# Designing a minibinder against an FKBP-type isomerase

An exposed beta strand offers a binder backbone hydrogen bonds, but water offers the strand the same thing. The site on this FKBP-type peptidyl-prolyl cis-trans isomerase from Flavobacteriaceae combined such a strand with loops of greasy and polar residues. The chemical problem was to cover the greasy surface without leaving polar groups buried and unpaired.

The target sequence: MTKVNDSTPFPKRGDIAFFDYEVKNMLNKIIYTKDENRPQQYYVDKQEMITGLQDGIKLMKKGETVTFLFPSHMAFGYHGDDKKIGSNQPLIYTVTLNDIKIDSTNTK

The starting 73-residue minibinder: QSETRRYKRMLRRAARKLRRMYKSGKISLSSLKRRISAVRSLYAILDGSEKPKYYITLEAFREALEYILSINN

Co-folded model of the target and the binder:
């Protein structure tokens, strides 16, 4: 593992996080590939996304790849996503944070 | 660290239960192989051999094992 530069900030409310991710189920089957999940531009804490990712992104630094195991209530819960993810599914997300555009209010 | 050892014990116990489920006819051989592979994948994540960093809570881990052990999955 390569140590991330400690001077790099964690994403904060208002920043834009540029990330991609892969989703697997608990039987290690890929549900959504990185290619199927178009690269994301996420406005931290200002945009709807599953709670697990909202929280997880704030724990990452630029350039990191992190594997998260989300319980179903931090993902799609009882309802699923109306596609490939059914009810009450715990999920494995592998997330790569490619870039952060820091909001001017967070540079001080 | 002590959490990692706990999770690994839980995985070994799950693997034993899966083999018992197969021997008792509750799941097929192909199902056993698939579920054991899932257990091994989780073990590898805990060892850090395949992924540089992970975040796993006990709650998430328990739910994952319930999923793997469920006959209908």
């Amino acid at each position: 593992m390569t140590k991330v530069n400690d001077s790099t900030p964690f994403p904060k409310r208002g920043d834009i996080a540029f990330f991609d991710y892969e989703v697997k189920n608990m039987l290690n089957k890929i549900i959504y590939t990185k290619d199927e999940n178009r690269p994301q531009q996420y406005y931290v804490d200002k945009q709807e996304m599953i709670t697990g990712l909202q929280d997880g992104i704030k724990l990452m630094k630029k350039g990191e790849t992190v594997t998260f195991l989300f319980p179903s209530h931090m993902a799609f819960g009882y309802h699923g996503d109306d596609k490939k993810i059914g009810s009450n599914q715990p999920l494995i997300y592998t997330v790569t944070l490619n870039d952060i555009k820091i909001d001017s209010t967070n540079t001080k | 660290q002590s959490e990692t050892r706990r999770y690994k014990r839980m995985l070994r116990r799950a693997a034993r239960k899966l083999r018992r489920m197969y021997k008792s006819g509750k799941i097929s051989l192909s199902s056993l192989k698939r579920r054991i592979s899932a257990v091994r994948s989780l073990y590898a994540i805990l060892d850090g051999s395949e992924k540089p960093k992970y975040y796993i809570t006990l709650e998430a881990f328990r739910e994952a094992l319930e999923y793997i052990l469920s006959i209908n999955n």

Every structure here was computed, and every binding outcome is a prediction from a modeled interface, not a measurement. At each step, a script mutated the best binder so far, called the current lead.

Step 1. G48L replaced a binder loop glycine that had no stable contact with the target. Against the starting design, the predicted outcome was a large loss. The leucine found no partner either, so the contacts did not explain the result. The loop may have needed a backbone shape that glycine adopts more easily.

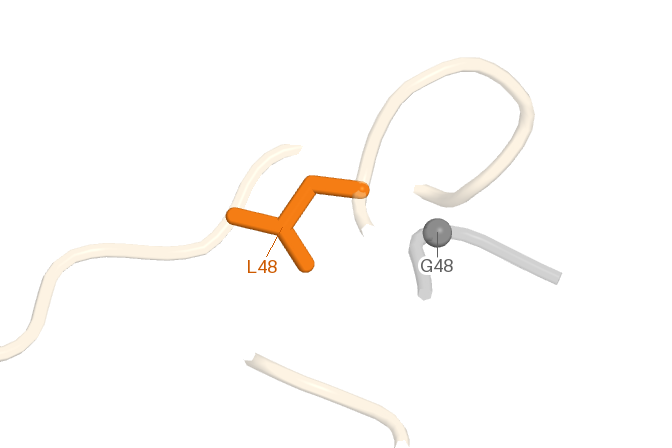
G48L, with the old residue gray and the new one orange; target residues, blue in close-ups, are too distant to appear. Only one of the repeated predictions is pictured each time, with dashes for its possible hydrogen bonds; the discussion ignores those that don't recur across predictions.

Step 2. A38L enlarged an alanine in the binder's second helix that rested against target L27. The model indicated that binding would be severely compromised. No reliable bound arrangement emerged, perhaps because leucine needed more room than this spot offered.

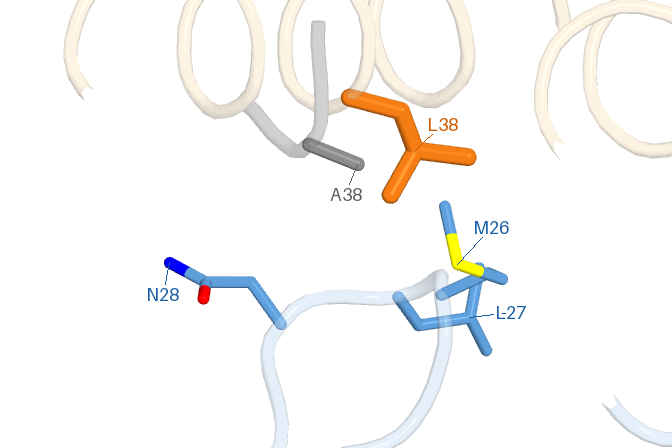
A38L beside target M26, L27 and N28.

Step 3. S41A, Y54P and F61L came together. Binder S41 had hydrogen-bonded to target N28, Y54 in the binder's strand had leaned on target T67, and F61 in its third helix had grazed target L69. The variant was predicted to engage more tightly and became the current lead. A41 and P54 made only glancing contacts, while L61 settled against target L69 and binder P52 gained contact with target T65. Leucine may have fitted better than the rigid ring, but no single mutation could be credited.

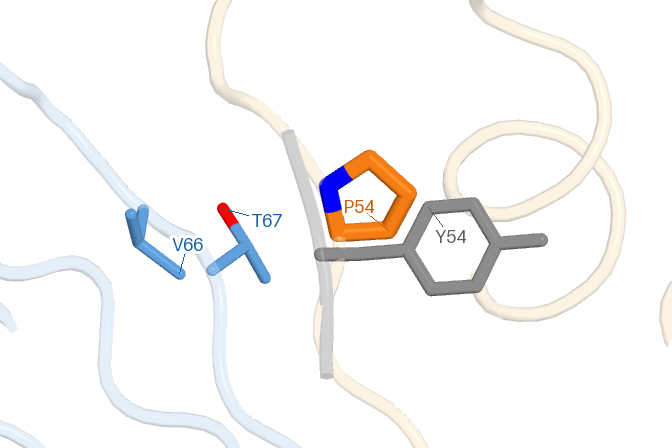
Y54P beside target V66 and T67.

Step 4. P54A, A64S and Y67V changed the strand and third helix. P54 had brushed target V66 and T67, A64 had sat against target M26 and L69, and Y67 had covered target M26, Q89 and P90, hydrogen-bonding to Q89. The modeled binder held on about as firmly, and the lead stayed. S64 lost target L69 and V67 lost target Q89, while binder Y55 gained target V66. Opposing effects may have canceled.

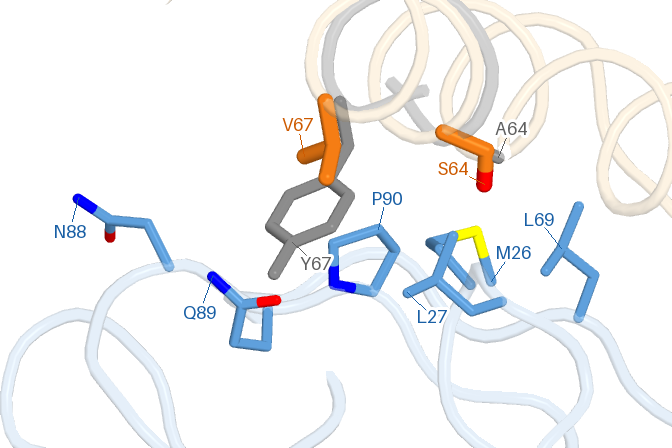
Y67V and A64S with target M26, L69, Q89 and P90.

Step 5. Y55L replaced a strand tyrosine that lay against target L59 and F68 and made backbone hydrogen bonds with target T67 and L69. Compared with the current lead, the computed result was a loss. Leucine touched target V66 and F68 but gave up L59 and the T67 bond, and binder K53 also lost its bond to T67. The ring's longer reach probably helped seat the strand.

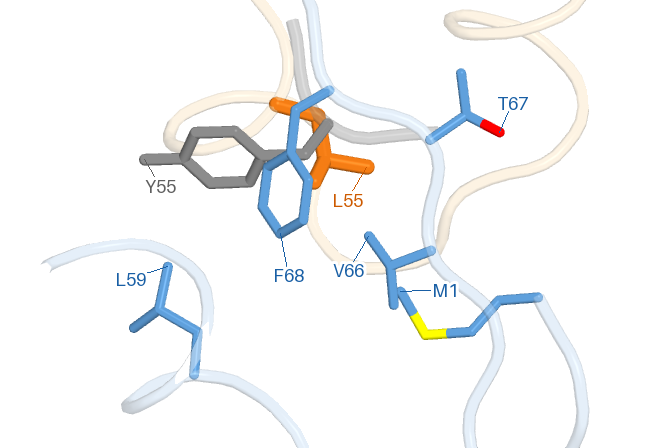
Y55L among target L59, V66, T67 and F68.

Step 6. K53W swapped a strand lysine that touched target V66 and paired through its backbone with target T65 and T67. Binding would be badly impaired, according to the prediction. Tryptophan made no lasting contact, the binder shifted, and its Y55 lost both backbone bonds. The bulky ring apparently did not suit this strand pairing.

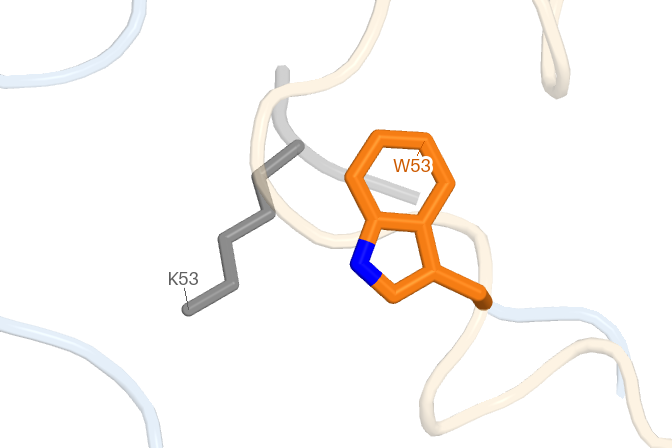
K53W, with the old binder laid onto the new pose.

Step 7. L61W altered the third-helix leucine that rested on target L69. This binder was predicted to engage far less tightly than the current lead. Tryptophan only skimmed L69, and the binder moved, forming a salt bridge from its K51 to target E64 but losing the backbone bond from its K53 to target T67. The ring was probably too large for the original arrangement.

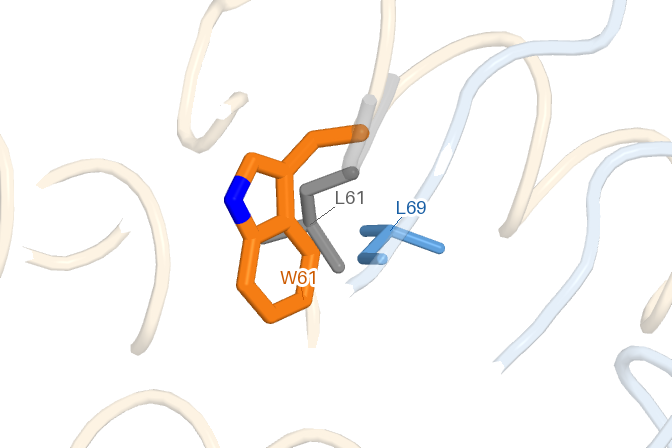
L61W next to target L69.

Step 8. L42I moved the side-chain branch of a second-helix leucine that lightly touched target L69 and I92. In the model, the binder held the target less firmly. Isoleucine pressed against L69, but binder K53 lost its backbone bond to target T67 and binder Y55 left target L59 for V66. Closer local contact may have come at the strand's expense.

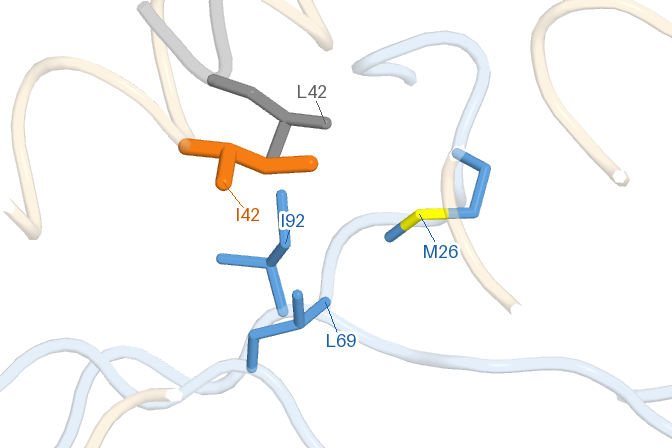
L42I with target M26, L69 and I92.

Step 9. N73D added a negative side chain at the binder's last residue, which had just reached target L27. The predicted outcome was a wash, and the mutation was not kept. Aspartate had no persistent partner, while binder I71 gained contact with L27. The chain end probably contributed little.

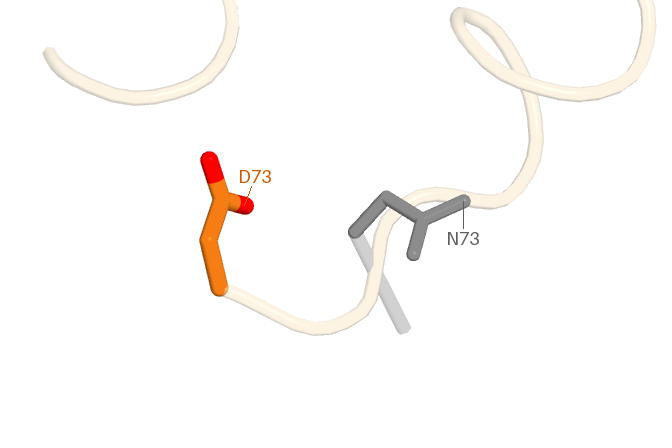
N73D, with the old binder laid onto the new pose.

Step 10. E59D shortened a third-helix glutamate that lay against target H73 and hydrogen-bonded to it. Binding was expected to be essentially untouched, so the lead stayed. Aspartate lost the bond and only grazed target P71 and H73, suggesting that the bond was worth little more than the ones water could supply.

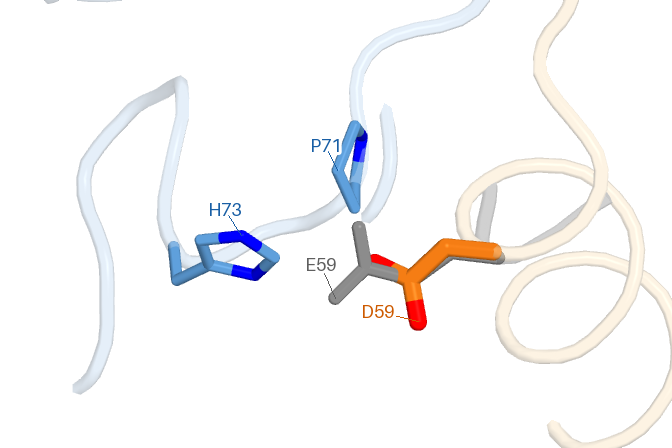
E59D near target P71 and H73.

Step 11. A64S, this time alone, added a hydroxyl to the alanine nestled against target M26 and L69. The variant was computed to engage less tightly than the current lead. Serine kept M26 but lost L69, and a larger, more polar group probably suited this greasy patch poorly. The accompanying mutations in step 4 may have offset that cost.

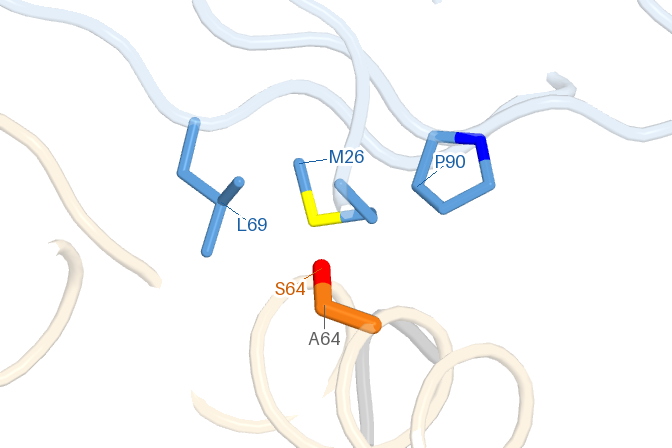
A64S facing target M26, L69 and P90.

Step 12. R34K, L61D and N73D were combined. R34 in the second helix had leaned on target L27, L61 had covered target L69, and N73 had brushed target L27. The binder's predicted hold was far weaker, and the model could not place it reliably. Putting a charge against L69 was the likeliest cause, since N73D alone had been neutral, but neither L61D nor R34K was isolated.

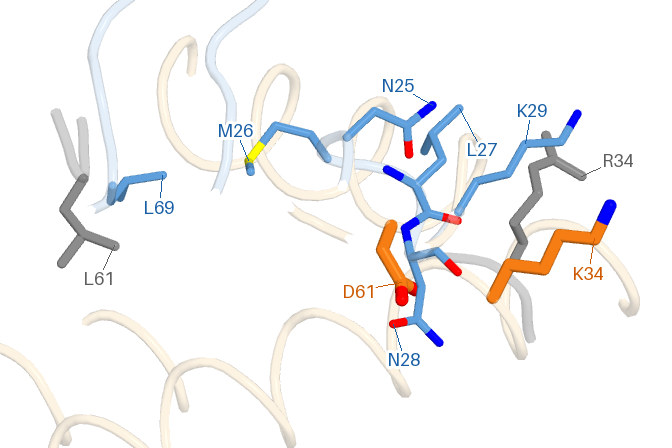
R34K and L61D, laid onto the earlier design's pose, near target M26, L27, N28 and L69.

Step 13. P52E replaced the loop proline just before the binder's strand, which touched target T65, V66 and T94. The predicted outcome was a gain, making this the current lead. Glutamate kept the T65 contact and added a hydrogen bond to target T67. A flexible polar residue plausibly suited these threonines, and removing proline also freed a backbone NH.

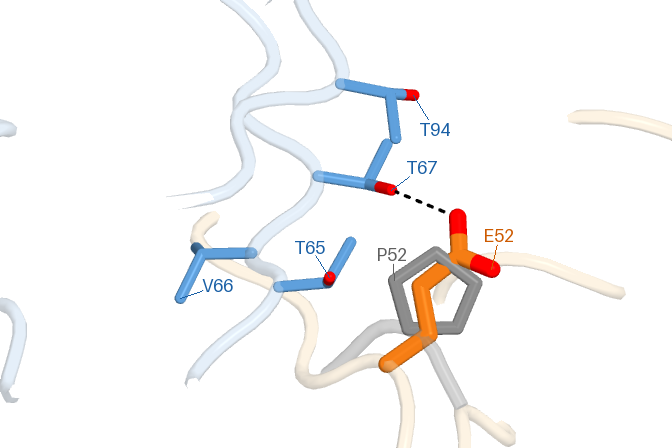
P52E with target T65, V66, T67 and T94.

Step 14. K51E reversed the charge of a loop lysine in faint contact with target T65. The model suggested that binding would be about the same, and the lead was retained. Glutamate touched T65 just as faintly, so charge seemed to matter little at this fringe of the interface.

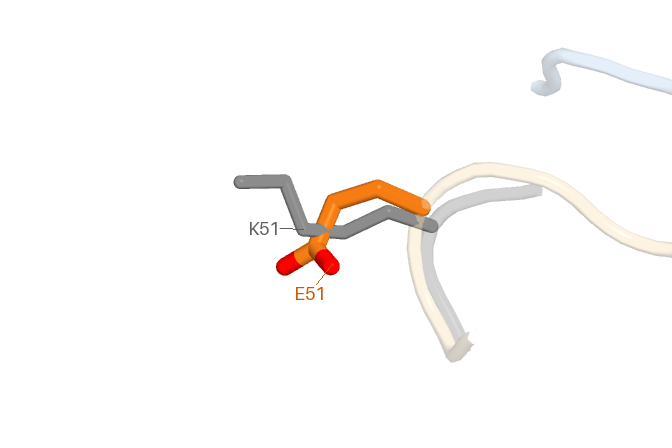
K51E, with no target residue near enough to draw.

Step 15. A64G removed the methyl group that sat against target M26 and L69. This binder was predicted to engage more tightly and became the current lead. Glycine only skimmed target M26 and P90, while binder L42 switched from target L69 to M26. Glycine usually costs helix stability, but here the extra room may have let the surrounding side chains settle better.

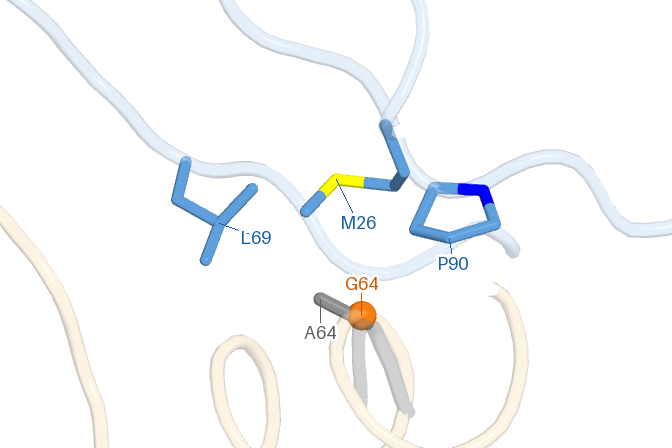
A64G facing target M26, L69 and P90.

Step 16. G64V put a branched side chain on that glycine, which had scarcely met target M26 and P90. The modeled binder held on far less firmly. Valine contacted target M26, L69 and P90, but binder L42, E59 and L61 lost target M26, P71 and L69, respectively. It probably acted as a wedge, gaining contacts by displacing its neighbors.

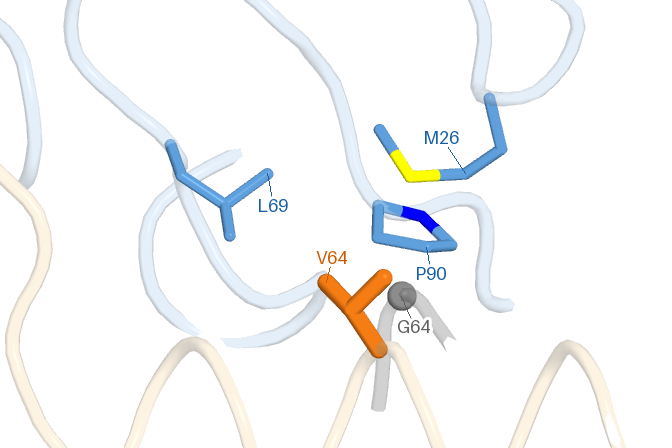
G64V facing target M26, L69 and P90.

Step 17. E59Q, E63D and G64V all changed the third helix. E59 had contacted target P71 and H73, E63 had lain across target P71, S72 and P90 with hydrogen bonds to S72, and G64 had grazed target M26 and P90. Against the current lead, the prediction was a loss. Q59 disengaged, D63 touched target P71 and H73 without the S72 bonds, and V64 met target L69, P71 and P90. The penalty was milder than for valine alone, so the other mutations may have helped accommodate it.

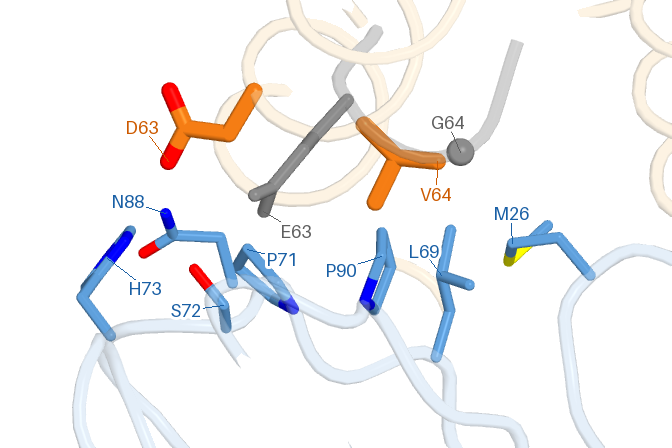
E63D and G64V among target M26, L69, P71, S72, H73 and P90.

Step 18. K53V replaced the strand lysine, which in this lead formed a salt bridge with target E64 and backbone bonds with target T65 and T67. Binding was expected to suffer greatly. Valine kept none of these contacts, and the binder shifted. Although valine generally favors strands, this result and K53W both suggested a need for lysine's flexible reach or its charge.

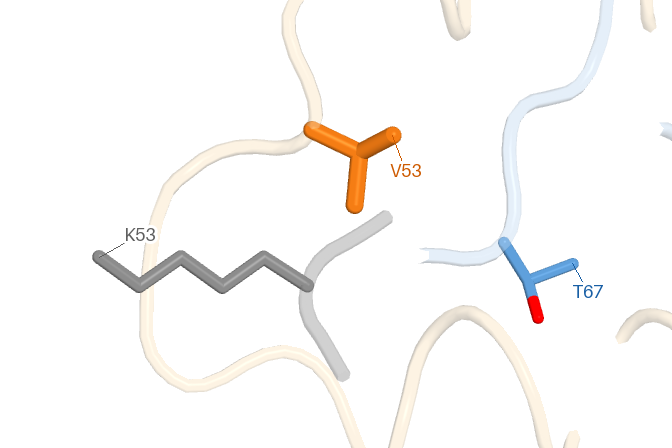
K53V near target T67, with the old binder laid onto the new pose.

Step 19. A60E changed a third-helix alanine tucked against target L69 and P71. The binder was predicted to hold the target much less firmly. No dependable bound structure emerged, probably because a long, charged side chain could not fit this close, nonpolar contact.

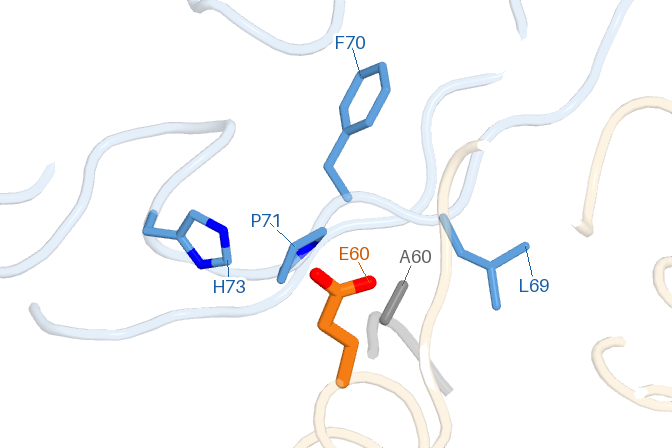
A60E beside target L69, F70, P71 and H73.

The best design was the lead from step 15, carrying S41A, P52E, Y54P, F61L and A64G. Its predicted binding was far better than the starting design's, and its interface was modeled with confidence.

The final sequence: QSETRRYKRMLRRAARKLRRMYKSGKISLSSLKRRISAVRALYAILDGSEKEKPYITLEALREGLEYILSINN

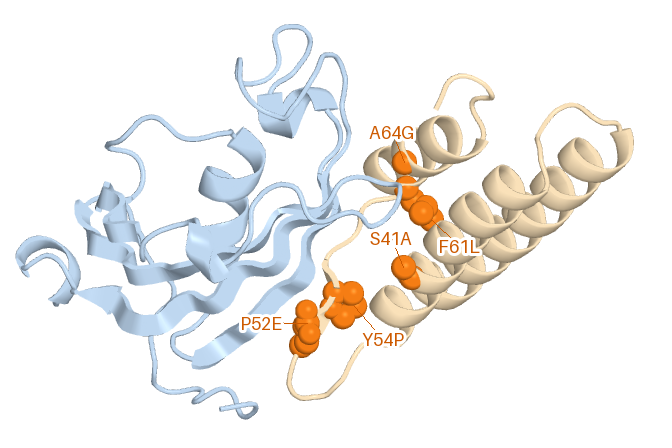
The final complex, with the target pale blue, the binder pale orange and side chains that differ from the start as orange spheres.

The predictions favored a binder strand that paired with the target's backbone at T65, T67 and L69. Along that stretch of the binder, they preferred glutamate at 52 beside the target's threonines, lysine at 53 within reach of target E64, and tyrosine at 55 against target L59 and F68. Glycine at 48 in the preceding loop was worth keeping despite having no lasting contact.

Over the target's greasy patch of M26, L27, L69, P71 and P90, they favored small binder residues at the closest approaches, with alanine at 38 and 60 and glycine at 64, supported by leucines at 42 and 61. Binder E63 and Y67 added hydrogen bonds to target S72 and Q89, though neither was tested alone, while binder positions 51, 59 and 73 tolerated the single mutations tried. The changes to avoid, by these predictions, were extra bulk or charge against the greasy patch and anything that loosened the strand pairing.